Side-chain preferences of a minibinder against a plant stress-inducible protein

A tyrosine lies at the heart of the binding site on this target, a stress-inducible protein from Pentapetalae, or possibly one domain of it. Two helices of a 67-residue minibinder meet over its ring. All structures are computed, as is every verdict on whether a swap strengthens, weakens or maintains binding; none is measured.

Target sequence: MADEAKAKGNASFTAGNYTDTIHHFTEKISLAPDDHVLYSNRSAAQASVRKFAEAFSDAEKAVELKPDWPKGYYRVGTAHMWLRRYDDAVSACKNGLEIVPNNEALKSGLFCLSGLVMMPLKV

Starting binder: DPITEEDVENLRERVKKGSKESDLKEILDFMRRLDKKLVQNDDDEDAMKLFFEVLKIFVEYLKLKSQ

The predicted pose of the binder on its target:
Amino acid sequence: MADEAKAKGNASFTAGNYTDTIHHFTEKISLAPDDHVLYSNRSAAQASVRKFAEAFSDAEKAVELKPDWPKGYYRVGTAHMWLRRYDDAVSACKNGLEIVPNNEALKSGLFCLSGLVMMPLKV
Amino acid sequence: DPITEEDVENLRERVKKGSKESDLKEILDFMRRLDKKLVQNDDDEDAMKLFFEVLKIFVEYLKLKSQ
């Protein structure tokens, strides 16, 4: 039941039905409120319909539920990018690396985003 | 169908050479396709890495358009 509804949410997302996707994951969250993956996936759907504050809130919940999960920090970072909070996006990568220091994706995010932020602020 | 490091590097080079409106559409398409992969695969570190690189291209595009 829970896995089937998660699969429906993922299929909805792939098909581009983001409103339906948000609905499916919201329903599943009411049934499994501690599943960090559901919040991460709802965050992606919310960002796709430009609900960036909501996407950020869900991304933060995913990190709260699973602080050693690199994808949560990726979701926080991308939500900050959409909100044009570039320094905060860099900080999300740094915060993830404090807990999972060997994650190559977060290292790449930190390197790539820091170069852009530092040009207008620190060079 | 998968986006590769080479695909992202080619996009970056096109944007550097003279960003065009069609580059915005391609940047957004790359982000959408990578995020589809990430929703399907919880631990796809390569897709997360590429997404960050495309985000950097997006910011560079916006900076070039503001000049």

In the starting model, binder helix 2 runs past target Phe13 and Arg75, helix 3 reaches toward target Leu116, and both touch the central tyrosine, Tyr74. Every swap is in the binder. Each mutant is compared with the parent sequence, meaning the best design so far, and replaces it only by scoring above it.

1. Asp35 to Pro in helix 2, combined with Leu55 to Met in helix 3, scores far below the parent sequence. Asp35 forms a salt bridge with target Arg75 and a hydrogen bond with Tyr74, while Leu55 rests against target Thr78 and Met81. The mutant cannot be placed reliably. Proline lacks the carboxylate and tends to break helices, making it the likelier cause, but the swaps are not separated.

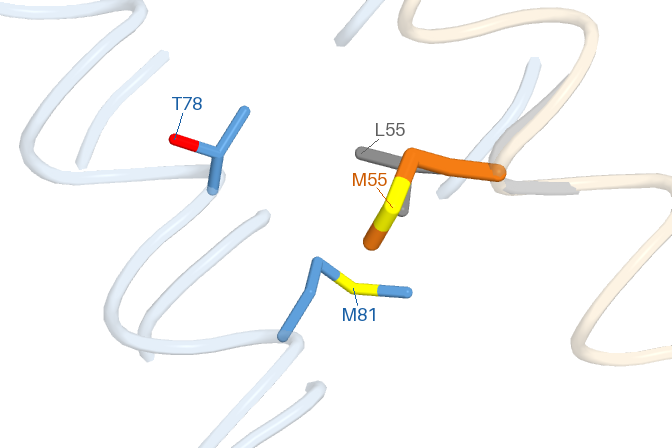
Leu55 to Met near target Thr78 and Met81, with the mutant laid onto the parent's pose (old side chain gray, new one orange, target residues blue). Only one of the repeated predictions is pictured each time, with dashes for its possible hydrogen bonds; the discussion ignores those that don't recur across predictions.

2. Arg32 to Ile, in helix 2, scores level with the parent sequence. Either side chain only grazes target Tyr18, suggesting that the charge contributes little. Elsewhere, binder Val39 gains contact with target Asn41, and binder Gln40 loses its hydrogen bond to target Thr14.

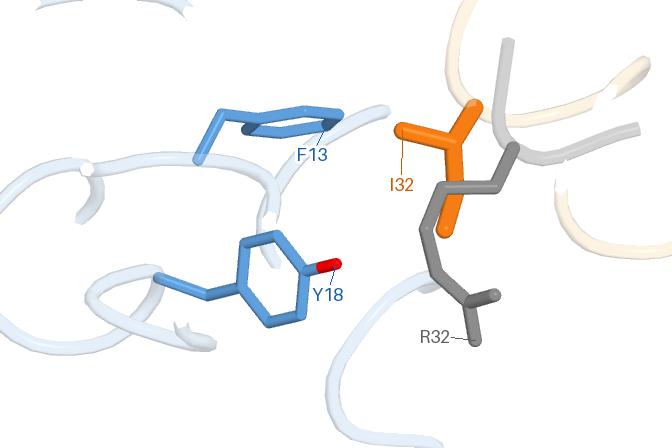
Arg32 to Ile beside target Phe13 and Tyr18.

3. Leu38 to Arg, in helix 2, is predicted to destabilize the complex severely. The leucine lies against target Tyr74 and makes a backbone hydrogen bond with target Lys71. No dependable arrangement emerges for the mutant. A long cation is probably unwelcome so near the target's positively charged Lys71 and Arg75.

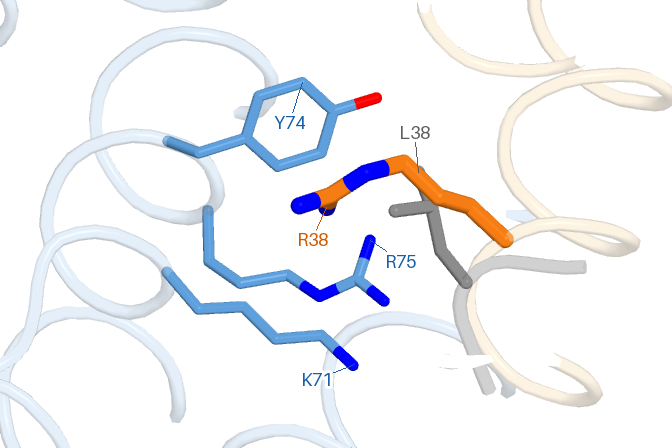
Leu38 to Arg with target Lys71, Tyr74 and Arg75.

4. Lys63 to Tyr, near the end of helix 3, scores above the parent sequence and is carried forward. The lysine's hydrogen bond to the backbone of target Leu116 gives way to contacts with target Met119 and Leu121. An aromatic ring plausibly covers this nonpolar loop better than a flexible, charged chain.

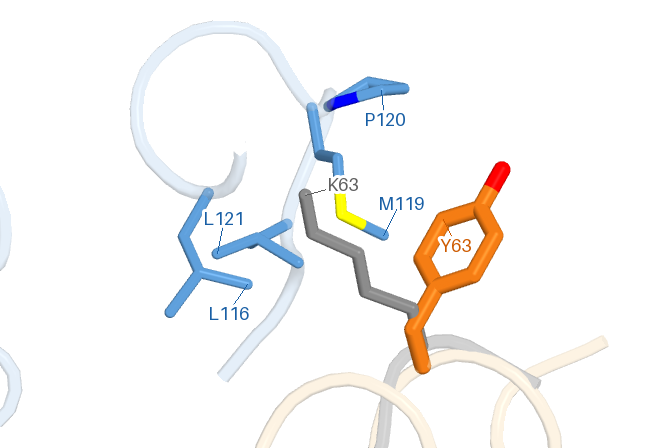
Lys63 to Tyr near target Leu116, Met119, Pro120 and Leu121.

5. Asp35 to Glu is predicted to stabilize the complex and is kept. Both acids touch target Phe13 and pair with Arg75. Glutamate also makes the hydrogen bond to target Tyr74, which aspartate shows in the starting model but not in the current parent. The extra methylene may make both polar partners easier to reach at once.

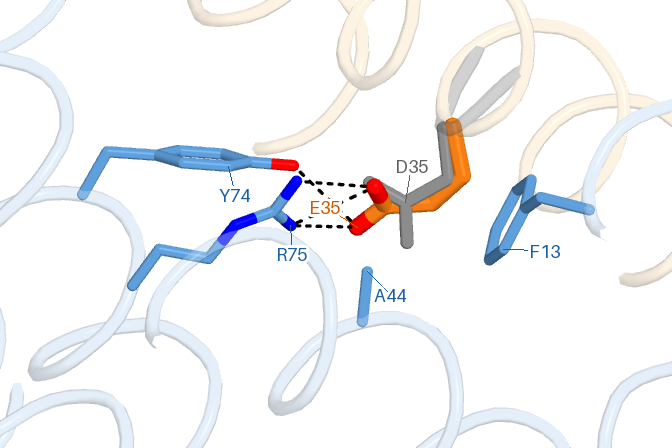
Asp35 to Glu among target Phe13, Tyr74 and Arg75.

6. Lys56 to Val, in helix 3, leaves predicted stability about the same. Valine still meets target Cys112 but no longer reaches Leu116. New contacts from binder Lys49 to target Ala105 and from binder Phe52 to target Thr78 may offset the loss.

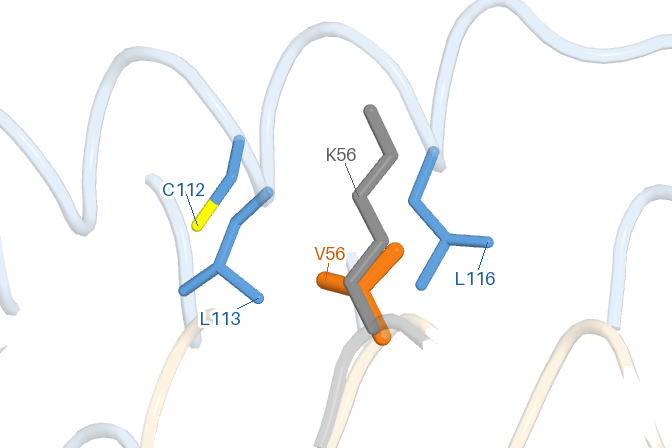
Lys56 to Val beside target Cys112, Leu113 and Leu116.

7. With Phe51 to Trp, in helix 3, the mutant scores below the parent sequence. The indole retains contact with target Tyr74 and Thr78 and adds Trp82. However, binder Phe52 loses target Cys93, and the binder loop rearranges its contacts, with Asp42 trading its salt bridge to target Lys71 for one to Lys6. The larger ring may gain surface at the expense of the fit elsewhere.

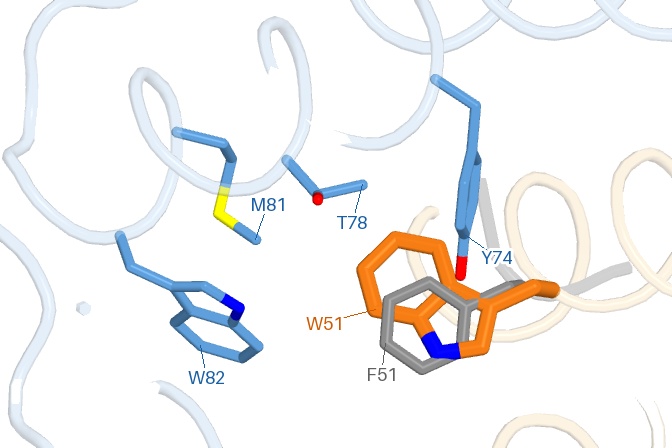
Phe51 to Trp with target Tyr74, Thr78, Met81 and Trp82.

8. Met48 to Phe, in helix 3, scores far below the parent sequence. Both residues touch target Lys71, Tyr74 and Ala105, so the contacts alone do not explain the drop. One possibility is that flexible methionine conforms to a space that a rigid ring fits poorly.

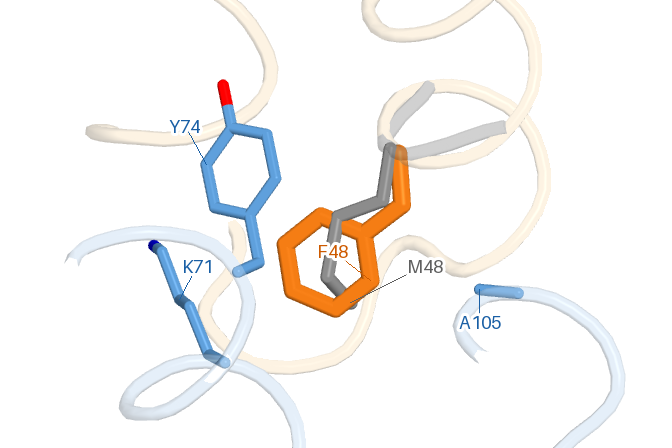
Met48 to Phe among target Lys71, Tyr74 and Ala105.

9. Asp43 to Leu, in the loop between helices 2 and 3, is predicted to destabilize the complex. Aspartate only brushes target Trp69, and leucine finds no lasting partner; binder Lys36 also loses contact with target Phe13. These small differences leave the cause uncertain, although aspartate generally suits an exposed turn better than leucine.

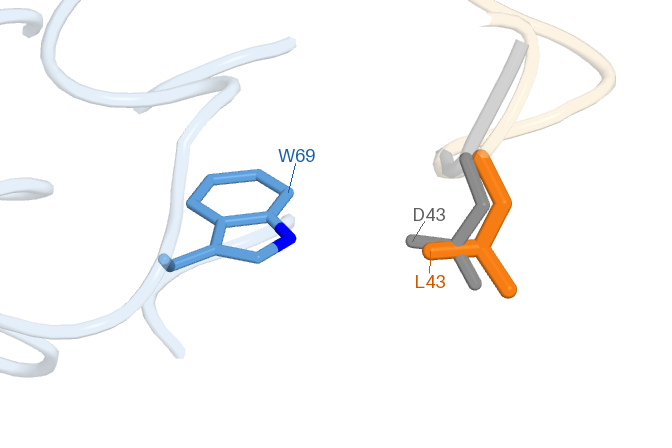
Asp43 to Leu near target Trp69.

10. Lys56 to Glu scores on a par with the parent sequence. Glutamate lies along target Cys112 and Leu116 as lysine does, and binder Lys49 picks up target Ala105. Together with the valine mutant, this suggests that charge matters little at position 56.

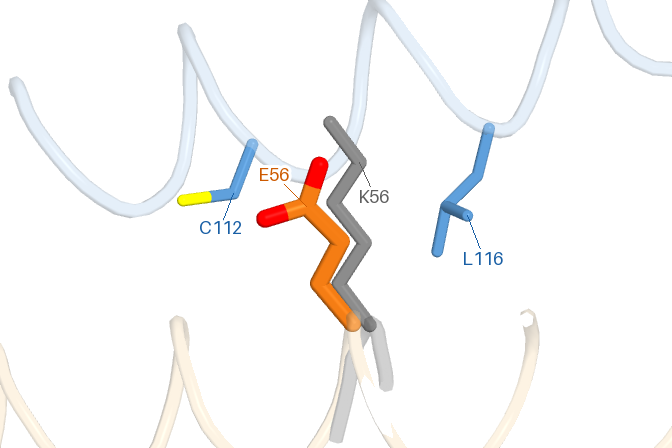
Lys56 to Glu beside target Cys112 and Leu116.

11. Phe52 to Tyr, in helix 3, scores below the parent sequence. Either ring sits among target Tyr74, Cys93, Gly109 and Leu113. Tyrosine adds contact with target Thr78 and a hydrogen bond to the Tyr74 backbone, while binder Lys36 loses target Phe13. The new bond may not repay the cost of stripping water from a hydroxyl in this largely nonpolar pocket.

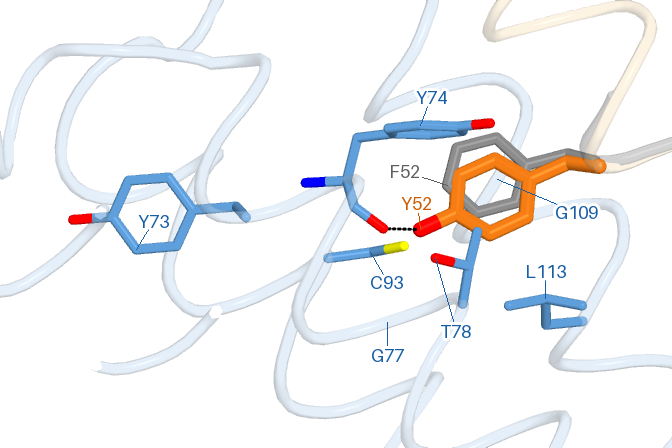
Phe52 to Tyr among target Tyr74, Thr78, Cys93, Gly109 and Leu113.

12. Val39 to Ser, in helix 2, is predicted to destabilize the complex. Valine nestles against target Asn10 and Phe13, whereas serine holds no consistent contact. Hydrogen bonds from binder Lys36 and Gln40 to target Thr14 also disappear. Nonpolar bulk here probably helps seat this end of the helix.

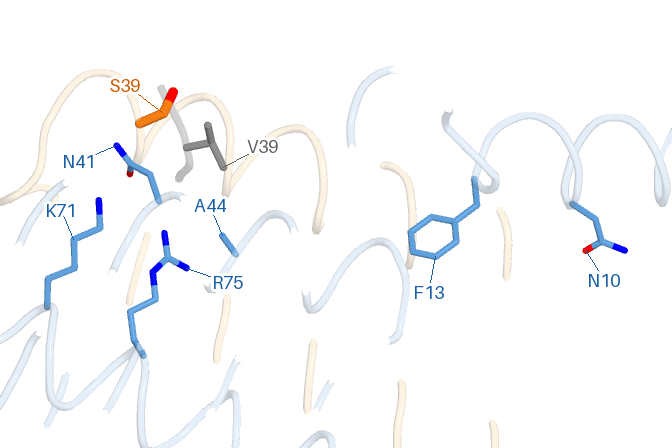
Val39 to Ser near target Asn10, Phe13 and Asn41.

13. Lys36 to Ile, in helix 2, scores above the parent sequence and is retained. Isoleucine stays against target Phe13 and Thr14 but gives up the hydrogen bond to the Thr14 backbone. Binder Asp42 gains a salt bridge to target Lys6, and binder Lys49 meets target Ala105. A compact hydrophobic group may suit the phenyl ring and threonine methyl better than lysine does.

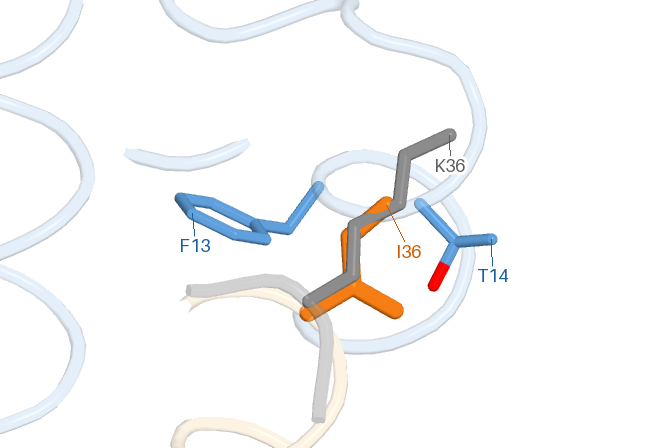
Lys36 to Ile beside target Phe13 and Thr14.

14. Ser19 to Pro, in a loop, and Phe51 to Met are together predicted to stabilize the complex, and both are carried forward. Neither residue at position 19 engages the target steadily. Phe51 touches target Tyr74, Thr78 and Trp82 in this parent, and methionine keeps only Tyr74. Binder Phe52 and Leu55 also lose target Ala105 and Met81, respectively, so the contacts do not account for the gain. Proline might stiffen the loop, or methionine might ease crowding, but neither swap is tested alone.

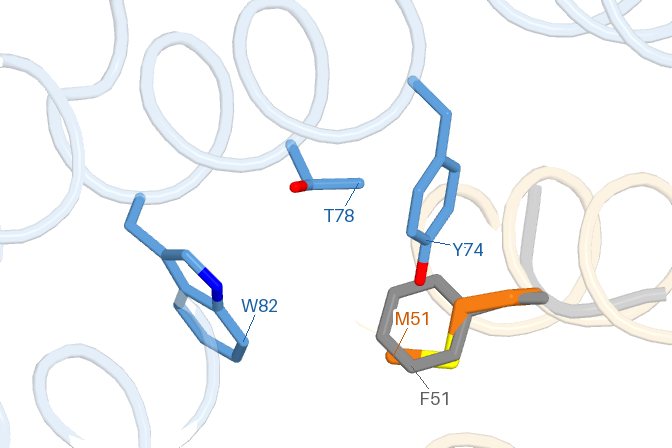
Phe51 to Met with target Tyr74, Thr78 and Trp82.

15. Val39 to Ile makes no appreciable difference to predicted stability. Isoleucine preserves the contacts with target Asn10 and Phe13 and extends to Asn41. Read alongside the serine mutant, this suggests that valine already supplies enough nonpolar bulk.

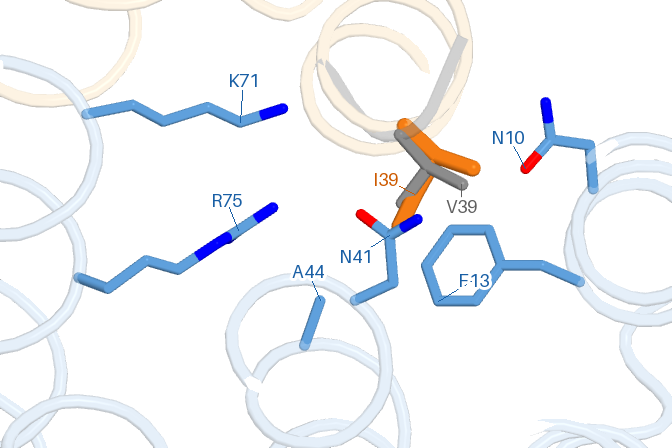
Val39 to Ile near target Asn10, Phe13 and Asn41.

16. Glu53 to Met and Leu62 to Asn, both in helix 3, together score level with the parent sequence. Position 53 skims target Ser108 and Cys112 before and after, and position 62 has no persistent partner. Binder Phe52 regains target Ala105. Both swapped positions appear peripheral.

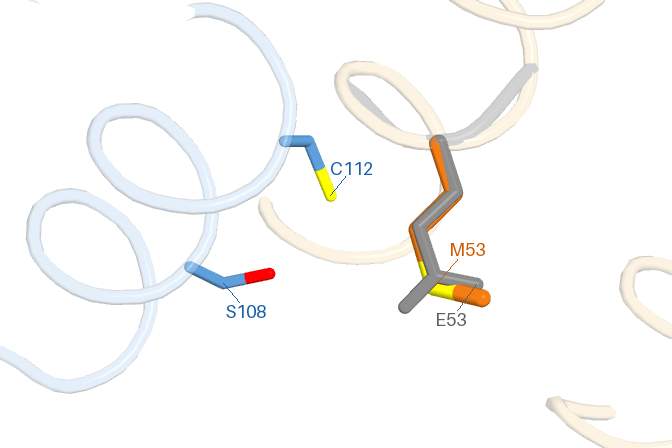
Glu53 to Met beside target Ser108 and Cys112.

17. Glu45 to Ser, early in helix 3, is predicted to be about neutral. Glutamate hydrogen-bonds to target Asn103 and touches Ala105, whereas serine has only glancing contact with target Glu104 and Ala105. The salt bridge from binder Asp42 to target Lys71 also lapses. These polar links may be worth little because water competes for them.

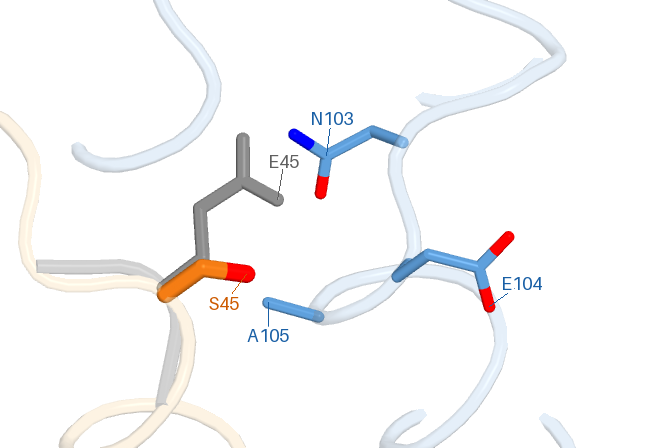
Glu45 to Ser near target Asn103, Glu104 and Ala105.

18. Arg32 to Gln scores about the same as the parent sequence. Glutamine, like arginine and isoleucine, sits at the fringe of target Tyr18, consistent with a position that tolerates varied chemistry.

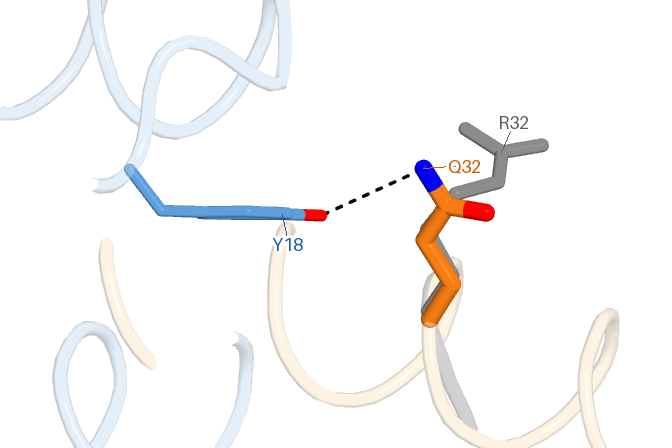
Arg32 to Gln beside target Tyr18.

The best design overall is mutant 14, which scores far above the start and has a confidently predicted interface. It carries Ser19 to Pro, Asp35 to Glu, Lys36 to Ile, Phe51 to Met and Lys63 to Tyr.

Final binder: DPITEEDVENLRERVKKGPKESDLKEILDFMRRLEIKLVQNDDDEDAMKLMFEVLKIFVEYLYLKSQ

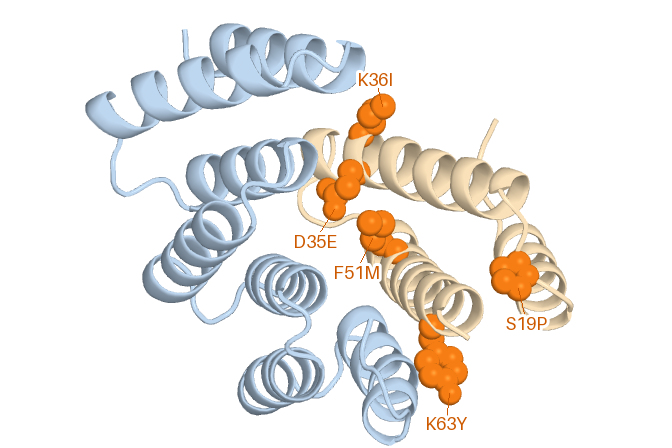
The whole final complex, with the target pale blue, the binder pale orange and the side chains that differ from the start as orange spheres.

The predictions favor a binder that surrounds target Tyr74 with well-fitted nonpolar side chains: leucine at 38, methionine at 48 and phenylalanine at 52. Methionine at 51 also belongs to this group, though it is supported only together with proline at 19. Along helix 2, they favor glutamate at 35 to link target Tyr74 and Arg75, with isoleucine at 36 and valine or isoleucine at 39 against target Phe13. At the far end of helix 3, they favor tyrosine at 63 over the target's Met119 and Leu121. Binder positions 32, 45, 53, 56 and 62 tolerate the swaps tried.

The same predictions argue against arginine at 38, serine at 39, leucine at 43, a phenyl ring at 48, an indole at 51, a ring hydroxyl at 52 and, probably, proline within helix 2. On this surface, matching the size and polarity of each site appears to matter more than adding contacts.